# Reading the interface of a minibinder for a nicotinamide-nucleotide amidohydrolase

The target is a nicotinamide-nucleotide amidohydrolase family protein from Actinomycetota, possibly a single domain of it.

Target sequence: MSALLILDHLRASGRKLIFAESLTGGLLADAFIQVPGSSDVVLGSEVTYASELKVALLGVDEDVLAEHGAVSAEVANAMAHGVYAVGLAAADLEPDQLLALATTGNAGPEGEPIGRVFIALTDGSKKKVREFAFDGSRQEIRTQSVTAAVELLREHLAL

Starting binder, 92 residues: QLDERRLERFERRFKFLLEFFVRLFKRRHNGNYTDEEMDRLIEKFIYAFVHQYGDILGLRFDDDDNKLYVDDDDDILPIDEVRELFRRLVRQ

Predicted structure:
Amino acid sequence: MSALLILDHLRASGRKLIFAESLTGGLLADAFIQVPGSSDVVLGSEVTYASELKVALLGVDEDVLAEHGAVSAEVANAMAHGVYAVGLAAADLEPDQLLALATTGNAGPEGEPIGRVFIALTDGSKKKVREFAFDGSRQEIRTQSVTAAVELLREHLAL
Amino acid sequence: QLDERRLERFERRFKFLLEFFVRLFKRRHNGNYTDEEMDRLIEKFIYAFVHQYGDILGLRFDDDDNKLYVDDDDDILPIDEVRELFRRLVRQ
């Protein structure tokens, strides 16, 4: 429902959507891709689960990663900006034609705190990062992360 | 002033992103491009690089003198050298 509304809105304004995912493993992109016609809007997702891939594929700064860790506002924001750069290059877009979302967090069952998730968004001129503390199983935390990311995007678009 | 380690990371990431833009440009155009298309690619690269790394590295682009600055330093990355590097890599 929110995904369809978002897709219709972005399509009407000629804008595209790209993702950088860690704990969500592709589920964020799937929330949109499952909607028929999503290919008009969704470019894809980079699933950078290992920290090395955040550096190699998204250009996340090694000092930022070392100082703050992968589950941080700083790394979530860096992931969103990194995949934004990929989208601009790959689809030959102007800066105001692309939005990027990133998810990174601890889905458990190990590490602390379990359920701590950061979701970042950039549209080229504005940026947002939000922290969440989700409860539940590993899969429940991943699913809540997807729902929260979709809602962050909906709120950003004033829908 | 950039220290040696920061400069090395800057150059490595700059080259990585530059090569990514060049590779995709070559695929899209298959060797058939105008000077205007090349200039537009270069400006998008500069935008993307500043958007991604500007706050971390203290990068600013000044439209008035067409130069890329690092922090409040007078060290300048001349855009003409970036353009020449782009053109050279695209020709390869």
């Amino acid at each position: 429902m929110s995904a369809l509304l978002i897709l219709d809105h972005l399509r009407a304004s000629g804008r595209k959507l790209i993702f950088a995912e860690s704990l969500t493993g592709g589920l964020l992109a799937d929330a949109f891709i499952q909607v028929p016609g999503s290919s008009d809007v969704v470019l894809g997702s980079e699933v950078t689960y290992a920290s090395e891939l955040k550096v190699a594929l998204l250009g996340v700064d090694e000092d930022v990663l070392a100082e703050h860790g992968a589950v941080s506002a700083e790394v979530a924001n860096a992931m969103a900006h990194g995949v934004y750069a990929v989208g601009l290059a790959a689809a030959d877009l102007e800066p105001d034609q692309l939005l990027a979302l990133a998810t990174t967090g601890n889905a458990g069952p190990e590490g602390e705190p379990i359920g701590r998730v950061f979701i970042a968004l950039t549209d080229g001129s504005k940026k947002k990062v939000r922290e969440f503390a989700f409860d539940g199983s590993r899969q429940e935390i991943r699913t809540q992360s997807v729902t929260a990311a979709v809602e962050l995007l909906r709120e950003h678009l004033a829908l | 002033q950039l220290d040696e380690r920061r400069l090395e990371r800057f150059e490595r990431r700059f080259k990585f992103l530059l090569e990514f833009f060049v590779r995709l440009f070559k695929r899209r155009h298959n060797g058939n491009y105008t000077d205007e298309e090349m200039d537009r690619l270069i400006e998008k690269f500069i935008y993307a690089f500043v958007h991604q790394y500007g706050d971390i590295l203290g990068l600013r682009f000044d439209d008035d003198d067409n130069k890329l600055y690092v922090d409040d330093d007078d060290d300048i990355l001349p855009i003409d050298e970036v353009r020449e590097l782009f053109r050279r890599l695209v020709r390869q």

The target site includes an acidic stretch (Asp61, Glu62, Asp63), a largely nonpolar helical face (Tyr84 to Ala90), and loops carrying Gly59, Asp92, Glu94 and Gly124. Binder helix 1 runs from the acidic stretch to the nonpolar face, while helix 2 lies against His81 and the loops.

All structures and outcomes here are computed, and none has been checked by experiment. Each trial is compared with the baseline, the best design so far, and its mutations are kept only if it ranks higher.

## Trial 1: Arg12Pro and Leu17Ala

What happens with proline in place of Arg12 and alanine in place of Leu17, both in binder helix 1?

Result: The variant ranks far lower, and no reliable complex emerges. In the baseline, Arg12 forms a salt bridge with target Glu62, and Leu17 grazes Ala85. Proline removes the charge and probably disrupts the helix, though the smaller alanine may also contribute.

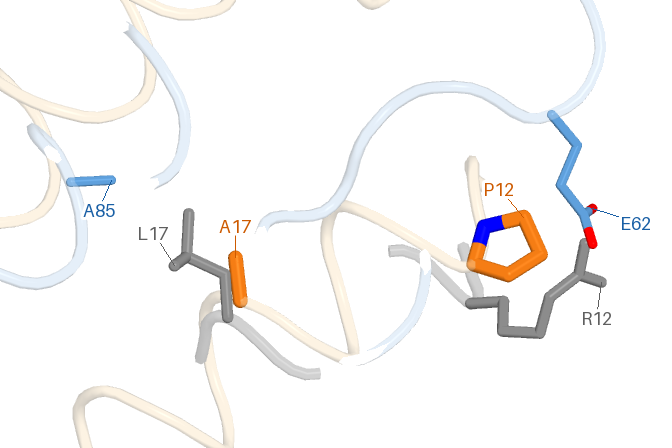
Arg12Pro and Leu17Ala overlaid on the earlier pose near target Glu62 and Ala85, with old side chains gray, new ones orange and target residues blue. Dashes in these pictures mark polar contacts in a single prediction; the text goes by what most predictions agree on, which may be fewer bonds.

## Trial 2: Tyr47Trp and Gln52Ser

How does helix 2 take tryptophan in place of Tyr47 and serine in place of Gln52?

Result: The pair is predicted to impair binding, leaving the placement uncertain. Tyr47 rests on target Leu88 and Pro95 and hydrogen-bonds to the Gly124 backbone. Gln52 lies against His81 and bonds to the Leu58 backbone. Tryptophan lacks the hydroxyl and serine is short, so both bonds may be lost.

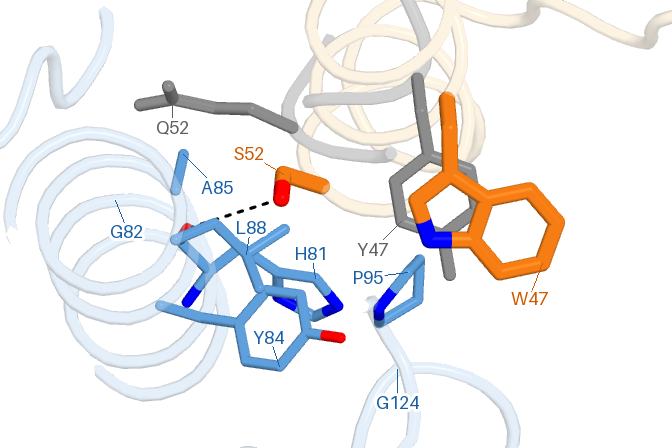
Tyr47Trp and Gln52Ser with target His81, Leu88, Pro95 and Gly124.

## Trial 3: Phe21Ile and Arg40Tyr

What follows from isoleucine in place of Phe21 (helix 1) and tyrosine in place of Arg40 (helix 2)?

Result: The design ranks much lower, with no dependable pose. Phe21 covers target Ala89, while Arg40 only brushes Glu94. Losing the broad ring or the positive charge could matter, but these sparse contacts hardly explain so large a drop.

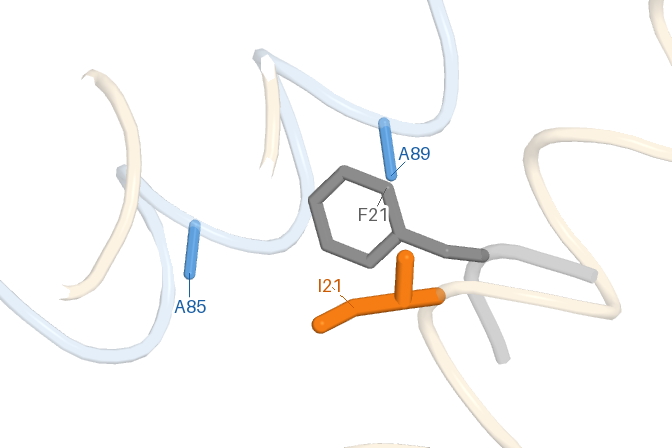
Phe21Ile overlaid on the earlier pose, beside target Ala85 and Ala89.

## Trial 4: Phe20Leu and Ala48Asp

What is the effect of leucine in place of Phe20 (helix 1) and aspartate in place of Ala48 (helix 2)?

Result: Binding is predicted to be severely impaired, and the model cannot place the binder with confidence. Phe20 sits on target Val86 and Ala89, and Ala48 lightly meets Ala85 and Leu88. Leucine offers less surface, and aspartate would likely be costly to bury against these nonpolar neighbours.

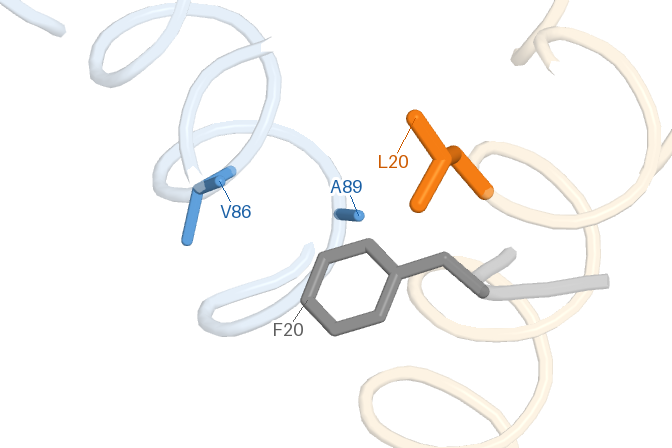
Phe20Leu overlaid on the earlier pose, with target Val86 and Ala89.

## Trial 5: Arg13Tyr and His51Thr

How does the binder fare with tyrosine in place of Arg13 (helix 1) and threonine in place of His51 (helix 2)?

Result: The ranking is about level, so the baseline stays. Tyr13 gives up arginine's salt bridge to target Asp61 and its bond to the Gly59 backbone, but hydrogen-bonds to Asp61 and the Glu62 backbone. His51 nestles among His81, Tyr84, Thr122 and Gly124, bonding to the last two, whereas threonine keeps only His81. The new bonds may offset these losses.

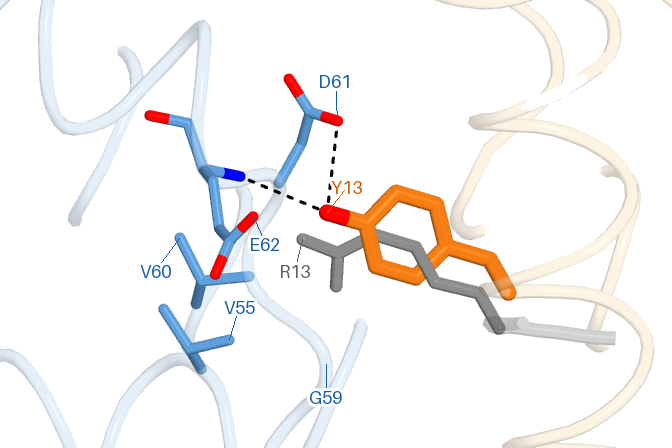
Arg13Tyr with target Gly59, Asp61 and Glu62.

## Trial 6: His51Ser and Gln52Leu

What about serine in place of His51 and leucine in place of Gln52, neighbours in helix 2?

Result: This variant ranks far lower and has no trustworthy pose. Serine probably fills little of the space around target His81 and Tyr84, and leucine's side chain cannot reproduce glutamine's hydrogen bond to the Leu58 backbone.

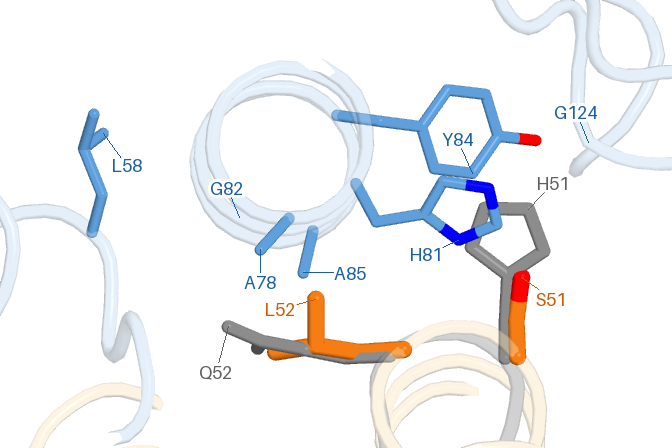
His51Ser and Gln52Leu with target Leu58, His81, Tyr84 and Gly124.

## Trial 7: Arg13Met and Arg40Lys

What comes of methionine in place of Arg13 and lysine in place of Arg40?

Result: Predicted binding is essentially unchanged, and neither mutation is kept. Met13 still leans on target Asp61 but loses the polar contacts, while binder Arg12 picks up a salt bridge to Asp61. Lys40 turns a glancing contact with Glu94 into a salt bridge. Other positive charges seem able to cover for Arg13.

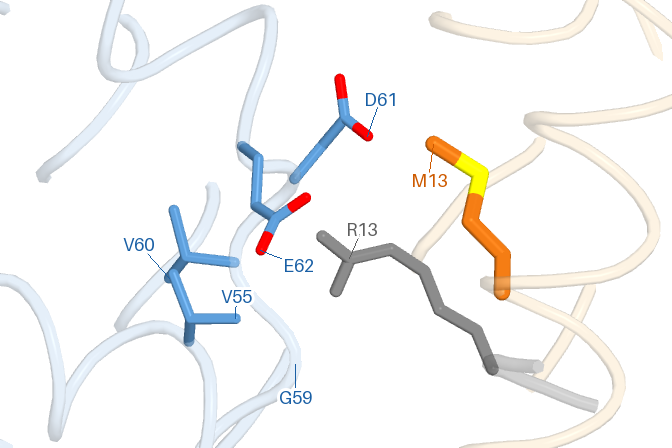
Arg13Met beside target Gly59, Asp61 and Glu62.

## Trial 8: Phe16Arg and Tyr47Val

How does the design respond to arginine in place of Phe16 (helix 1) and valine in place of Tyr47?

Result: It ranks much lower, and its docking becomes uncertain. Phe16 only skims target Ala56, but arginine brings a charge to that nonpolar spot. Valine can neither make tyrosine's bond to Gly124 nor, presumably, span Leu88 and Pro95.

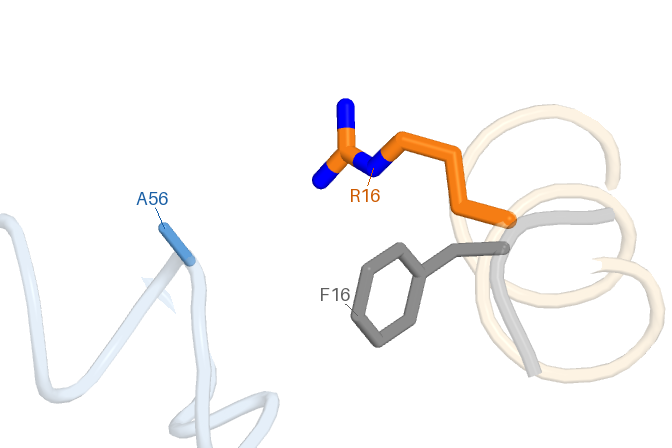
Phe16Arg overlaid on the earlier pose, next to target Ala56.

## Trial 9: Phe16Trp and Arg40Ala

What happens with tryptophan in place of Phe16 and alanine in place of Arg40?

Result: The mutations are predicted to impair binding greatly, and no convincing complex forms. The original residues make only faint contact, with target Ala56 and Glu94 respectively, which leaves the drop unexplained. Crowding by the larger ring and loss of charge near Glu94 are both possible.

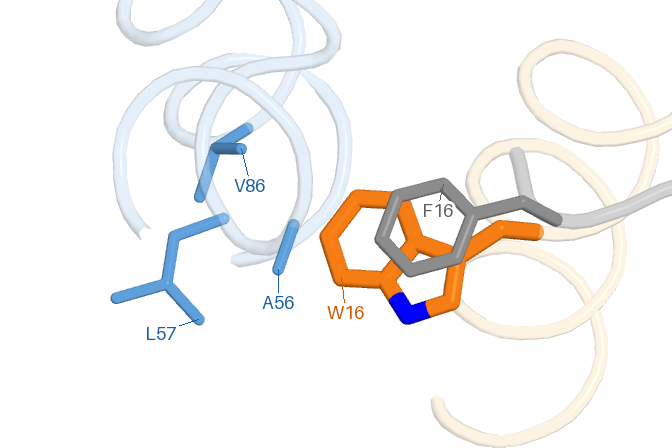
Phe16Trp with target Ala56, Leu57 and Val86.

## Trial 10: His51Tyr and Tyr53His

What if helix 2 carries tyrosine in place of His51 and histidine in place of Tyr53?

Result: The exchange ranks far lower, without a reliable pose. Tyrosine may be too long for histidine's niche by target Thr122 and Gly124, and histidine may fall short of the Gly59 backbone, to which Tyr53 hydrogen-bonds.

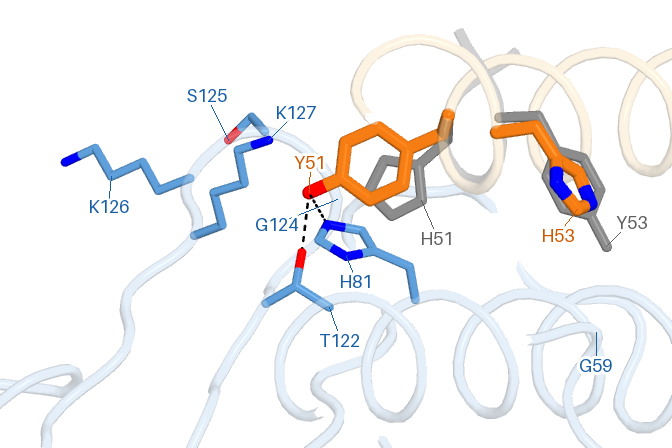
His51Tyr and Tyr53His with target Gly59, His81, Thr122 and Gly124.

## Trial 11: Arg13Pro and Ile56Met

What is the outcome of proline in place of Arg13 and methionine in place of Ile56 (helix 2)?

Result: Predicted binding is badly impaired, and the binder's position is unresolved. Since variants with tyrosine or methionine at 13 hold level, helix distortion is a likelier cause than the lost bridge to target Asp61. Methionine may also disturb the fit that Ile56 has against Asp61 and Val64.

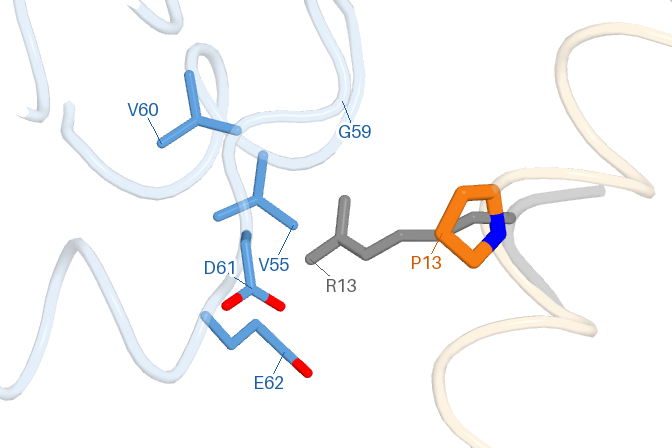
Arg13Pro overlaid on the earlier pose, near target Gly59 and Asp61.

## Trial 12: Phe10Tyr and Leu41Gln

How does the binder fare with tyrosine in place of Phe10 (helix 1) and glutamine in place of Leu41 (helix 2)?

Result: The pair is predicted to improve binding and becomes the baseline. Neither original residue makes lasting contact with the target. Tyr10 now rests on Asp61 and hydrogen-bonds to it, while Gln41 grazes Asp92. Binder Arg6 gains salt bridges to Asp61 and Asp63, as Arg12 and Arg13 lose theirs. Polar groups plausibly suit these acidic edges, though the credit cannot be divided.

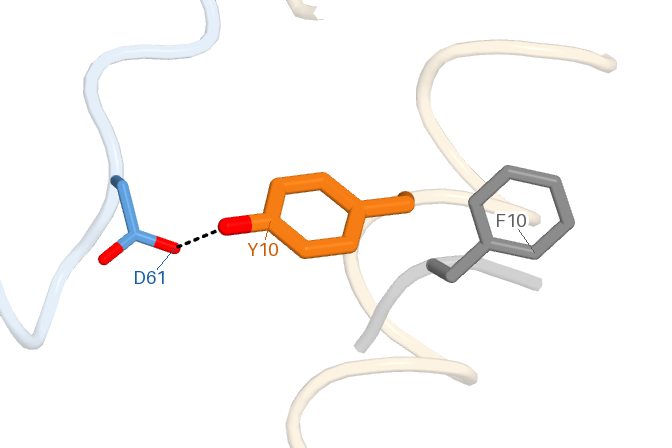
Phe10Tyr with target Asp61.

## Trial 13: Phe20His and His51Ser

What follows from histidine in place of Phe20 and serine in place of His51?

Result: The variant ranks lower than the new baseline. Phe20 covers target Val86, Ala89 and Ala90, but the more polar histidine only brushes Ala89. Ser51 loses the bonds to Thr122 and Gly124 and scarcely reaches His81 and Tyr84. Both helices appear to lose grip.

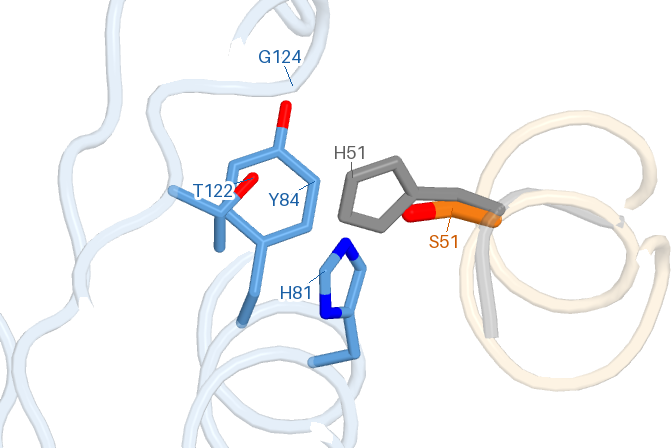
His51Ser with target His81, Tyr84, Thr122 and Gly124.

## Trial 14: Tyr47Leu and His51Ser

What is the effect of leucine in place of Tyr47 and serine in place of His51?

Result: These mutations are predicted to impair binding. Leu47 keeps the contact with target Pro95, and Ser51 just skims His81 and Tyr84. Neither bonds to the Gly124 backbone as the originals do, which suggests that nonpolar contact alone is insufficient here.

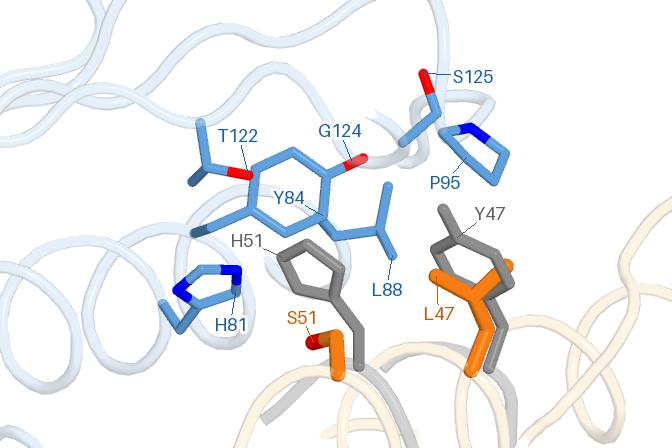
Tyr47Leu and His51Ser with target His81, Tyr84, Pro95 and Gly124.

## Trial 15: Leu24Val and Arg28Ala

How does helix 1 take valine in place of Leu24 and alanine in place of Arg28?

Result: The design ranks far higher and becomes the baseline. Val24 keeps leucine's contact with target Ala90 but not Ala89, and Ala28 gives up arginine's salt bridge to Asp92. The pose shifts: binder Arg6 loses its bridges, Arg5 pairs with Asp63, Arg12 regains Glu62, and Arg13 bonds to the Gly59 backbone. The smaller side chains may let the helix settle better along its length.

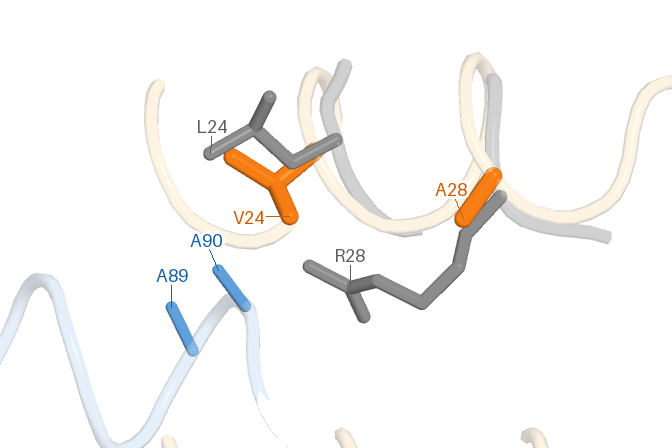
Leu24Val and Arg28Ala near target Ala89 and Ala90, with the old binder overlaid on the new pose.

## Trial 16: Phe16Arg and Tyr47Val

On this baseline, what comes of arginine in place of Phe16 and valine in place of Tyr47?

Result: The pair again ranks far lower. Phe16, which now lies on target Ala56, Leu58 and Gly59, gives way to an arginine that bridges to Asp61 and Asp63. The binder shifts, and its Arg5 and Arg9 lose their bridges to those aspartates. Val47 keeps Pro95 but loses Tyr84 and the Gly124 bond. The added charge seems merely to displace existing partners.

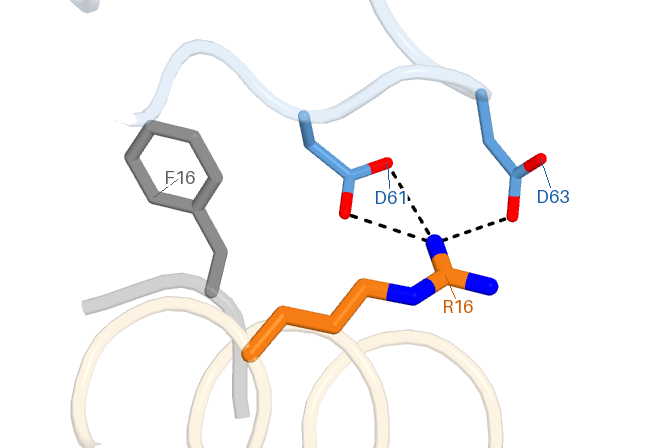
Phe16Arg with target Asp61 and Asp63, the old binder overlaid on the new pose.

## What this target wants from a binder

The best design comes from trial 15 and carries Phe10Tyr, Leu24Val, Arg28Ala and Leu41Gln. It ranks far higher than the start, with a confidently predicted interface.

Final sequence: QLDERRLERYERRFKFLLEFFVRVFKRAHNGNYTDEEMDRQIEKFIYAFVHQYGDILGLRFDDDDNKLYVDDDDDILPIDEVRELFRRLVRQ

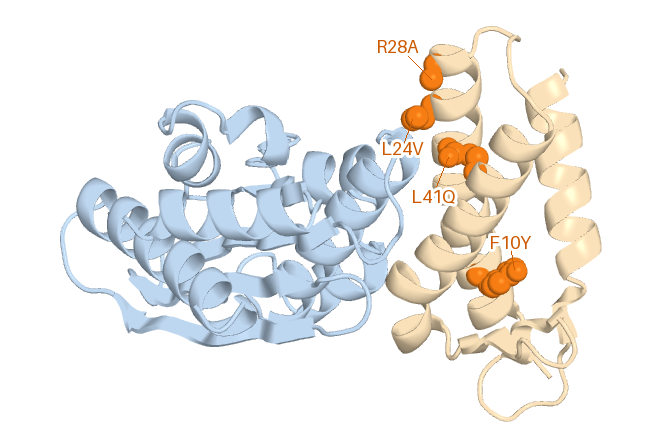
The final complex, with the target pale blue, the binder pale orange and side chains that differ from the start as orange spheres.

The predictions favor positive charge facing the target's acidic patches: binder Arg5, Arg9, Arg12 and Arg13 at Asp61 to Asp63, and arginine or lysine at 40 near Glu94. They favor phenylalanine at binder positions 16, 20 and 21 over the nonpolar surface, with smaller residues at 24 and 28. Tyr10 and Gln41 are favored as a pair, although only Gln41 keeps a steady contact, bonding to the target's Ala89 backbone.

On helix 2, the favored side chains can hydrogen-bond to the target backbone: Lys44 to Leu88 and Ala91, Tyr47 and His51 to Gly124, Gln52 to Leu58, and Tyr53 to Gly59. Binder Asp55 pairs with target Lys127, and Ile56 rests on Val64.

The predictions argue against proline within helix 1, new charges on the nonpolar face, replacing Tyr47, and serine at 51, though a variant with threonine there holds level. Because every mutation is tested with a partner, these preferences remain inferences.